# Design review of a nanobody against elongation factor Ts

The target was elongation factor Ts from Planctomycetota, possibly a single domain of it.

Target sequence: MAITAQQVNDLRQRTGAGLMECKGALAESGGDLEKAVDILRKKGRAKADKLADREAKAGRVGAYVHFNGKVAAMVELTSETDFVANTDDFQNLLRDIALHISFAKPTVVKREQLSPELIEREKAIFEDQVKGKPAEMAEKILQGKLEKGLFMQHVLLDQEFCNQEKFKGTISEMLKAVVGKIRENITVRRFAWFEIGTGAAASL

Starting nanobody, numbered sequentially along its chain: QVQLVESGGGLVQAGGSLRLSCAASGFTISDYNMAWYRQAPGKEREWVAAIIVGIGEIKYADSVKGRFTISRDNAKNTVYLQMNSLKPEDTAVYYCYVRVNGKYWGQGTQVTVSA

Co-folded model of the target and the binder:
Amino acid sequence: MAITAQQVNDLRQRTGAGLMECKGALAESGGDLEKAVDILRKKGRAKADKLADREAKAGRVGAYVHFNGKVAAMVELTSETDFVANTDDFQNLLRDIALHISFAKPTVVKREQLSPELIEREKAIFEDQVKGKPAEMAEKILQGKLEKGLFMQHVLLDQEFCNQEKFKGTISEMLKAVVGKIRENITVRRFAWFEIGTGAAASL
Amino acid sequence: QVQLVESGGGLVQAGGSLRLSCAASGFTISDYNMAWYRQAPGKEREWVAAIIVGIGEIKYADSVKGRFTISRDNAKNTVYLQMNSLKPEDTAVYYCYVRVNGKYWGQGTQVTVSA
């Protein structure tokens, strides 16, 4: 039950959370490091959710051009203040999101931006693919196909970050982790990517 | 409730130094981002220095890097701005800033740097 300085330091290194937050999480988990990490992530998400409606009109534009010159991405990441936009945490997040977009090539930031016609077409295909299976099995398979075949392919916030060694989770979770850490709302307002030989040649 | 009180401003010759203090009440400074802003007459208010919550990442505007140092004393619930090598263009009212449930500013402290 006694929380050691080593345990607190290990949790701090893994999470970037403040000392008192780490001590509290370890106390709550009974000294279990993995549970304490989960506790801190949960609290960070809760903090981010409370901030989600705040206006965030400051920010920074970031870009990534791959070494071979064949793909590039540009991102508008917003913050509530310009000094947060100048922090290392914010700029690292911006760089990571730009690089991720160049790799994962989403088409929209969030699910609400998906075309209703696309959603209905893909749902119909997936429902047909599970036709004739037991209801419990069909429901599980359908949900998995929606996540993998629609949301994960098109929606930035639903995609798993391309470098799971740096951050394990989705772009949404990565955003929320930073928001919870720096206590300002941060959003991806918009993005673009180009890849040589893909997409229409039209502008806009 | 939430209150920020700046002090330490004054008149100083170019090349001189001043230390500003921001005494906070109604919240714990280590739980929030704290920043110093300044506003010269006829100009927009601009950020100069900030301490970010958590491990206390510190950032400066390019115009003050190497000359200004922000710090905090959590026991006194106070944020400081050490201003060295002051220039006439540093002349402004300096404000302490925090966002708790809303944005809060101090009343400001005047810094005047004479040539």

All structures and binding effects described here were computed, and none was measured in an experiment.

## CDR1 and CDR2 around target Phe83 and Asp88

The first mutant put threonine in place of Ala35 and histidine in place of Glu57 in the nanobody. Ala35 had rested against target Phe83. Glu57 had touched target Thr87 and Asp88 and hydrogen-bonded to the Asp88 backbone, with its negative charge near Asp88 and Asp89. Predicted affinity decreased sharply, and the starting sequence remained the working design. No reliable binding pose emerged. Branched threonine may have crowded Phe83, but the two replacements could not be judged separately.

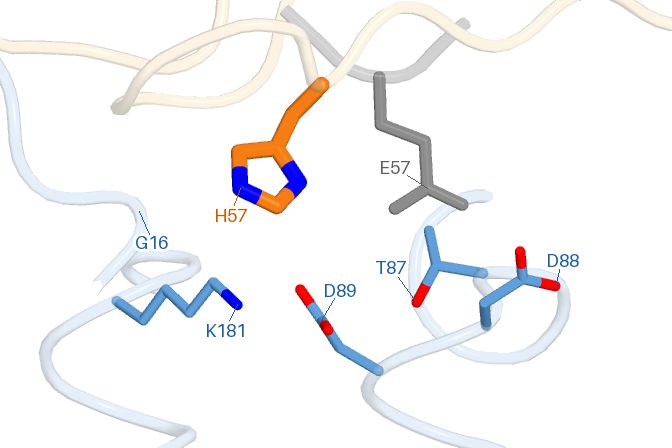
Histidine in place of Glu57 near target Thr87, Asp88 and Asp89, with the old side chain gray, the new one orange and target residues blue. Only one of the repeated predictions is pictured each time, with dashes for its possible hydrogen bonds; the description keeps to bonds found in a majority of the models.

Valine in place of Ala50, another neighbor of target Phe83, came with asparagine in place of Glu57, beside target Thr87 and Asp88. The pair was computed to be strongly unfavorable, and the nanobody could not be placed with confidence. A larger side chain had again replaced an alanine next to Phe83, suggesting that the ring needed the space.

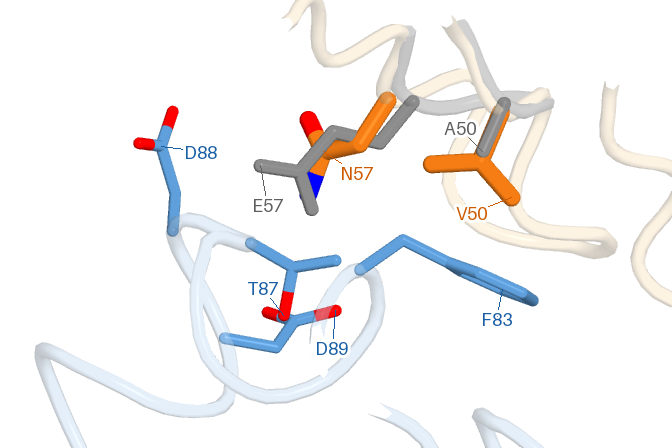
Asparagine in place of Glu57 and valine in place of Ala50, overlaid on the earlier pose with target Phe83, Thr87, Asp88 and Asp89.

The next mutant carried tyrosine in place of Asp31, whose backbone had hydrogen-bonded to target Arg183, and arginine in place of Glu57, near the two target aspartates. It was expected to reduce affinity. A positive charge might seem suited to that acidic patch, but the pose was too uncertain to show a salt bridge or explain the loss.

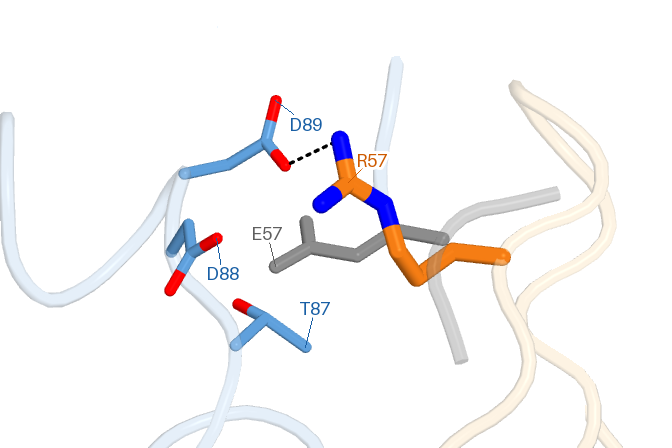
Arginine in place of Glu57, with target Thr87, Asp88 and Asp89.

Tryptophan in place of Ile52 was tried alone, at a position that had lain against target Phe83 and Thr87. It was predicted to destabilize the complex severely. No dependable pose remained, probably because the broad indole ring did not fit where isoleucine had.

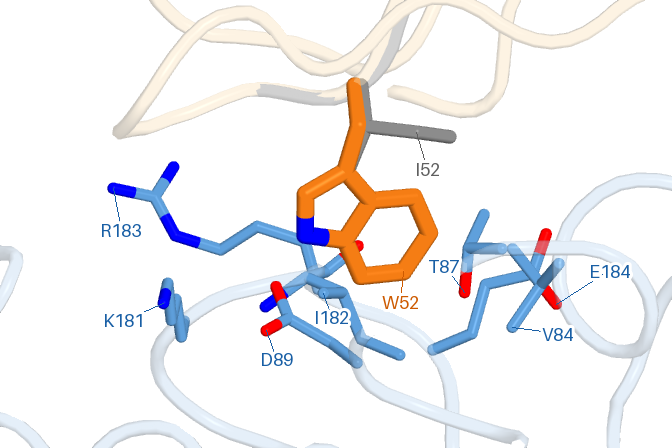
Tryptophan in place of Ile52, overlaid on the earlier pose among target residues including Val84, Thr87 and Ile182.

Threonine in place of Asn33 was combined with threonine in place of Glu57. Asn33 had touched target Phe83 and hydrogen-bonded to the backbone of target Ile182, while Glu57 had bonded to that of Asp88. Predicted affinity decreased steeply, and the binding geometry was unresolved. Threonine may have been too short to make either bond.

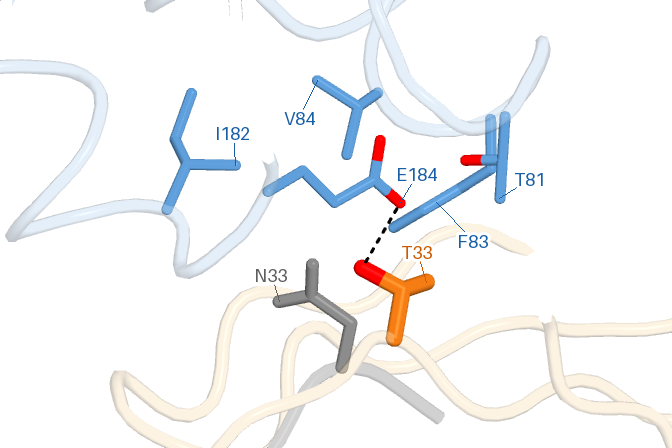
Threonine in place of Asn33, with target Thr81, Phe83, Val84, Ile182 and Glu184.

Glycine in place of Asp31 and phenylalanine in place of Asn33 altered the CDR1 residues bonded to target Arg183 and Ile182, respectively. This mutant was computed to be highly unfavorable and had no trustworthy pose. Phenylalanine cannot reproduce an amide's hydrogen bonds, and glycine may also have loosened the loop.

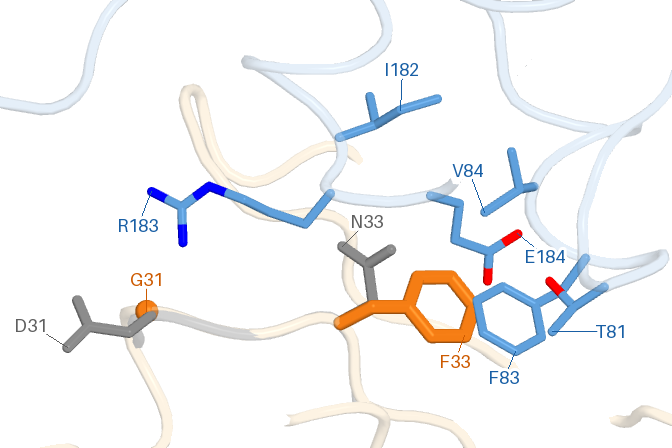
Phenylalanine in place of Asn33 and glycine in place of Asp31, overlaid on the earlier pose near target Phe83, Ile182 and Arg183.

## CDR3 and its neighbors along target Glu80 to Phe83

Phenylalanine in place of Tyr97 removed a hydroxyl from a nanobody ring that had contacted target Phe83. Predicted affinity increased, and this mutant became the working design. Phe97 touched target Thr81 as well as Phe83. Nanobody Tyr37 gained packing and a hydrogen bond with target Asp82, and nanobody Ile55 reached target Lys181. The backbone bond from Asp31 to target Arg183 was lost, as was the packing of Glu57 against target Asp88 and of Lys59 against target Asn86. A plausible reason for the gain was that the hydroxyl had been costly to bury beside Phe83.

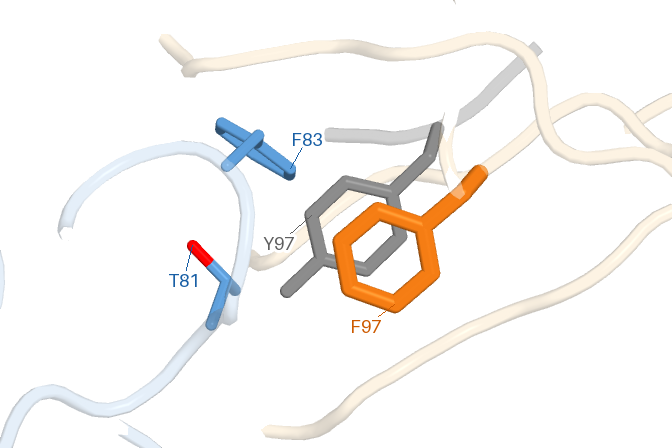
Phenylalanine in place of Tyr97, with target Thr81 and Phe83.

On that background came threonine in place of Glu57, which still touched target Thr87, and tyrosine in place of Arg99. Arg99 had formed a salt bridge with target Glu80 while lying near the like charge of target Arg54. The pair was expected to reduce affinity greatly. Without a credible pose, it was unclear whether the missing salt bridge, the added ring or Thr57 was responsible.

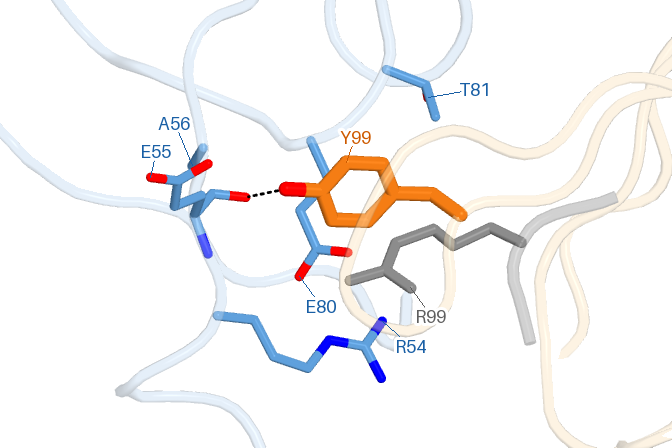
Tyrosine in place of Arg99, near target Arg54, Glu80 and Thr81.

Another mutant had histidine in place of Asn33 and tyrosine in place of Phe97. Both old residues had touched target Phe83, with Asn33 also bonded to target Ile182 and Phe97 resting on target Thr81. The combination was predicted to destabilize the complex. His33 kept the backbone bond and contacted target Phe83, Ile182 and Glu184. Tyr97 still reached Thr81, so that contact alone could not explain the advantage of phenylalanine.

Nanobody Asp31 and Lys59 regained their earlier contacts, but Tyr37 and Ile55 lost their packing with target Asp82 and Lys181, and Lys103 lost a hydrogen bond to the target Glu80 backbone. The restored hydroxyl probably contributed to the decline, while the effect of histidine remained uncertain.

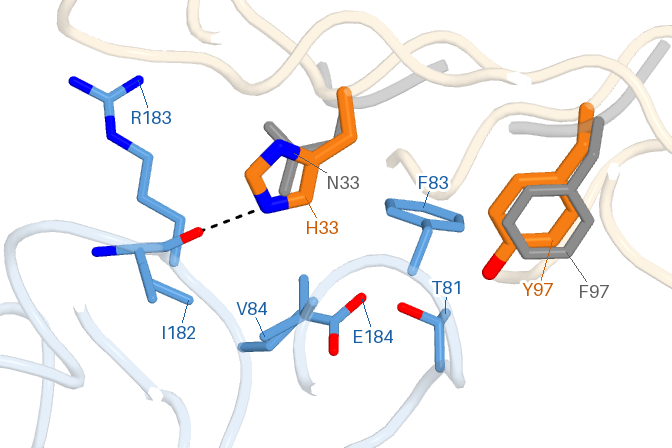
Histidine in place of Asn33 and tyrosine in place of Phe97, near target Thr81, Phe83, Ile182 and Glu184.

Phenylalanine in place of Asn33 was then paired with tryptophan in place of Arg99, at the positions bonded to target Ile182 and Glu80. Predicted affinity decreased markedly, with no well-defined complex. Exchanging two polar interactions for bulky rings may have cost both bonding and fit.

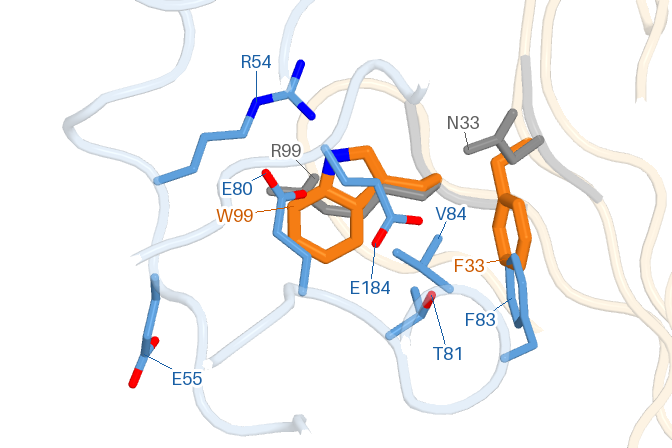
Phenylalanine in place of Asn33 and tryptophan in place of Arg99, overlaid on the earlier pose near target Arg54, Glu80, Phe83 and Glu184.

Tyrosine in place of Asn33, beside target Phe83 and Ile182, came with threonine in place of Asn101, which had made no consistent target contact. The mutant was computed to be very unfavorable, and its placement was uncertain. Position 33 was the likelier cause because it sat in the interface, although an effect of Thr101 on loop shape could not be excluded.

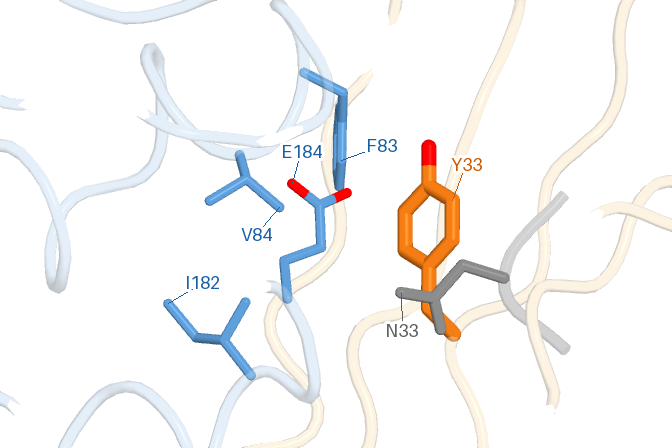
Tyrosine in place of Asn33, with target Phe83, Val84, Ile182 and Glu184.

Threonine in place of Asn33 and tyrosine in place of Arg99 again changed the partners of target Ile182 and Glu80. Together they were predicted to destabilize the complex strongly, and no reliable contacts could be read. Each had previously appeared with Thr57, so a large loss evidently did not require that replacement.

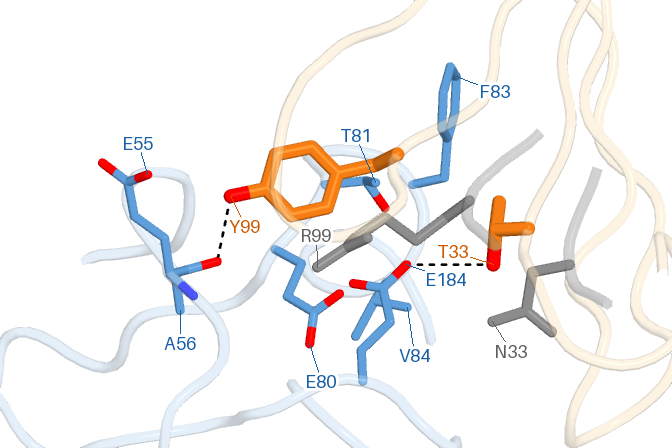
Threonine in place of Asn33 and tyrosine in place of Arg99, near target Glu80, Thr81, Phe83 and Glu184.

## The loops facing target Thr87, Arg183 and Glu80

Valine in place of Ile52 was tested with phenylalanine in place of Lys59. In the working design, Ile52 had touched target Phe83, Thr87 and Ile182, while Lys59 had lain against Thr87 and formed a salt bridge with target Asp88. The mutant was expected to reduce affinity. Val52 kept Phe83 and Ile182 but no longer reached Thr87, and Phe59 kept Thr87 without the salt bridge. These losses may have outweighed any relief from nanobody Glu57 no longer lying near Asp88.

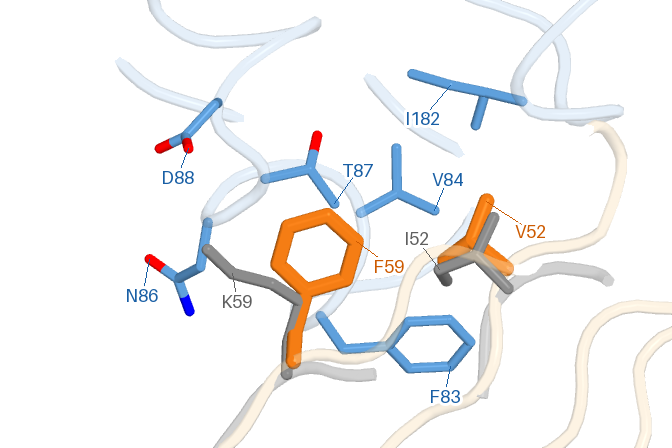
Valine in place of Ile52 and phenylalanine in place of Lys59, near target Phe83, Thr87, Asp88 and Ile182.

Tyrosine in place of Asp31, by then only grazing target Arg183, accompanied tyrosine in place of Phe97, which had contacted target Thr81 and Phe83. Predicted affinity decreased sharply, and no convincing pose was found. The loss exceeded the earlier gain from Phe97, suggesting that Tyr31 carried a penalty of its own.

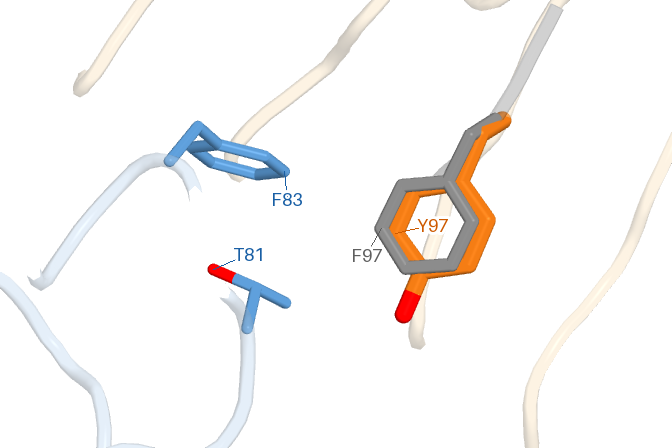
Tyrosine in place of Phe97, with target Thr81 and Phe83.

Proline in place of Val53 was combined with glutamine in place of Lys59. Val53 had made only glancing contact with target Arg183, whereas Lys59 had engaged target Thr87 and Asp88. The pair was computed to be favorable, and both replacements joined Phe97 in the working design. Gln59 gave up the salt bridge, stayed against Thr87 and hydrogen-bonded to target Asn86. Pro53 still only brushed Arg183.

Elsewhere in the nanobody, Asp31 recovered its backbone bond to Arg183, Asn33 gained a hydrogen bond to target Glu184, and Ile55 took over the Thr87 contact from Ile52. Proline may have steadied the loop, or the neutral amide may have suited this site better, but neither was tested alone. The Asp88 salt bridge was dispensable here, so its loss need not have explained the Phe59 mutant.

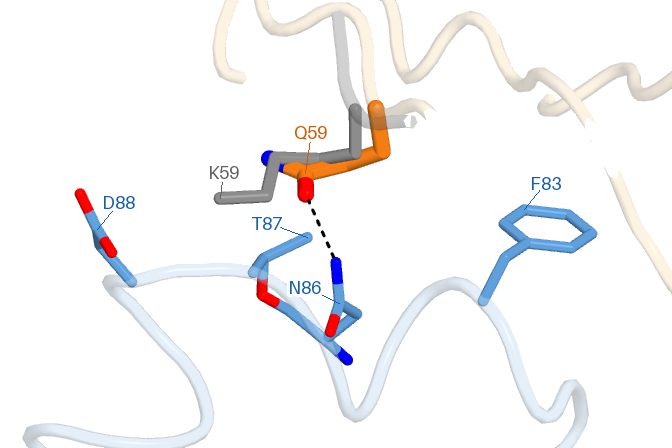
Glutamine in place of Lys59, with target Phe83, Asn86, Thr87 and Asp88.

Glutamate in place of Asp31 came with leucine in place of Arg99. Asp31 had bonded to target Arg183 through its backbone, and Arg99 had paired with target Glu80 close to target Arg54. The mutant was predicted to stabilize the complex, and both replacements were kept. Glu31 retained the backbone bond and added a salt bridge to Arg183. Leu99 lay against target Glu80 and Glu184, while nanobody Ile55 lost contact with target Ile182. The longer acid probably reached Arg183 more easily, and leucine may have relieved repulsion from Arg54 without aromatic bulk. Their separate contributions were unknown.

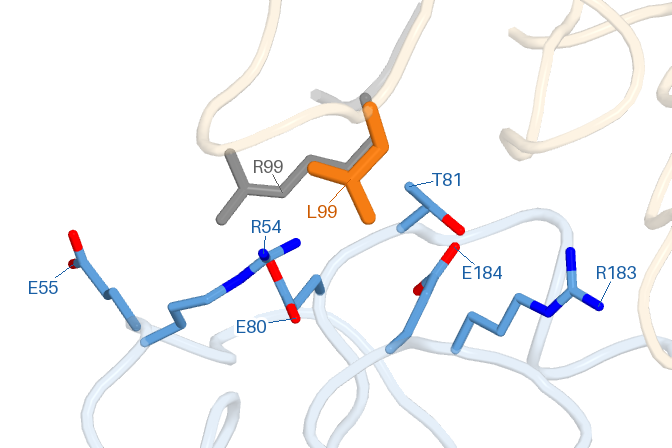
Leucine in place of Arg99, near target Arg54, Glu80 and Glu184.

## The whole interface

That mutant was the best overall, with predicted affinity far above that of the starting nanobody. It carried Glu31, Pro53, Gln59, Phe97 and Leu99, and its interface was modelled with confidence.

Final sequence: QVQLVESGGGLVQAGGSLRLSCAASGFTISEYNMAWYRQAPGKEREWVAAIIPGIGEIQYADSVKGRFTISRDNAKNTVYLQMNSLKPEDTAVYYCFVLVNGKYWGQGTQVTVSA

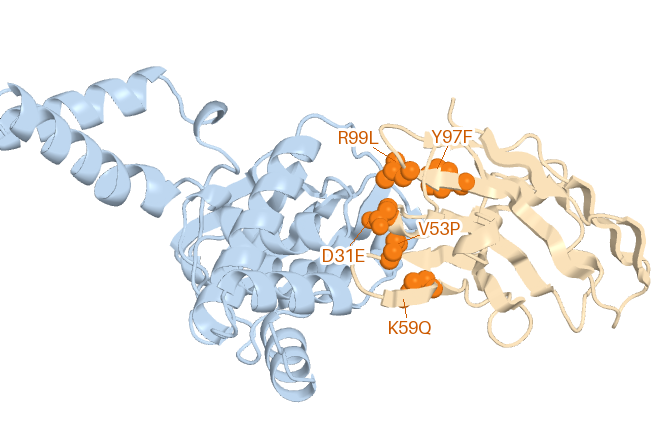
The final complex, with the target pale blue, the nanobody pale orange and side chains that differ from the start as orange spheres.

The predictions favored a close-fitting pocket for target Phe83, formed by nanobody Asn33, Ala35, Tyr37, Trp47, Ala50, Ile52 and Phe97. Single replacements supported phenylalanine over tyrosine at 97 and isoleucine over tryptophan at 52. Paired replacements suggested keeping 35 and 50 small and retaining asparagine at 33 for its bonds to target Ile182 and Glu184.

Around that pocket, the favored combination had an acid at 31 long enough to reach target Arg183, proline at 53, a neutral amide at 59 facing target Asn86, and an aliphatic side chain at 99. Nanobody Glu57 remained near two target aspartates, yet every mutant that replaced it had lower predicted affinity, always alongside a second replacement. With the same caution about pairs, the predictions favored avoiding threonine at 33 and aromatic rings at 31, 33, 59 and 99.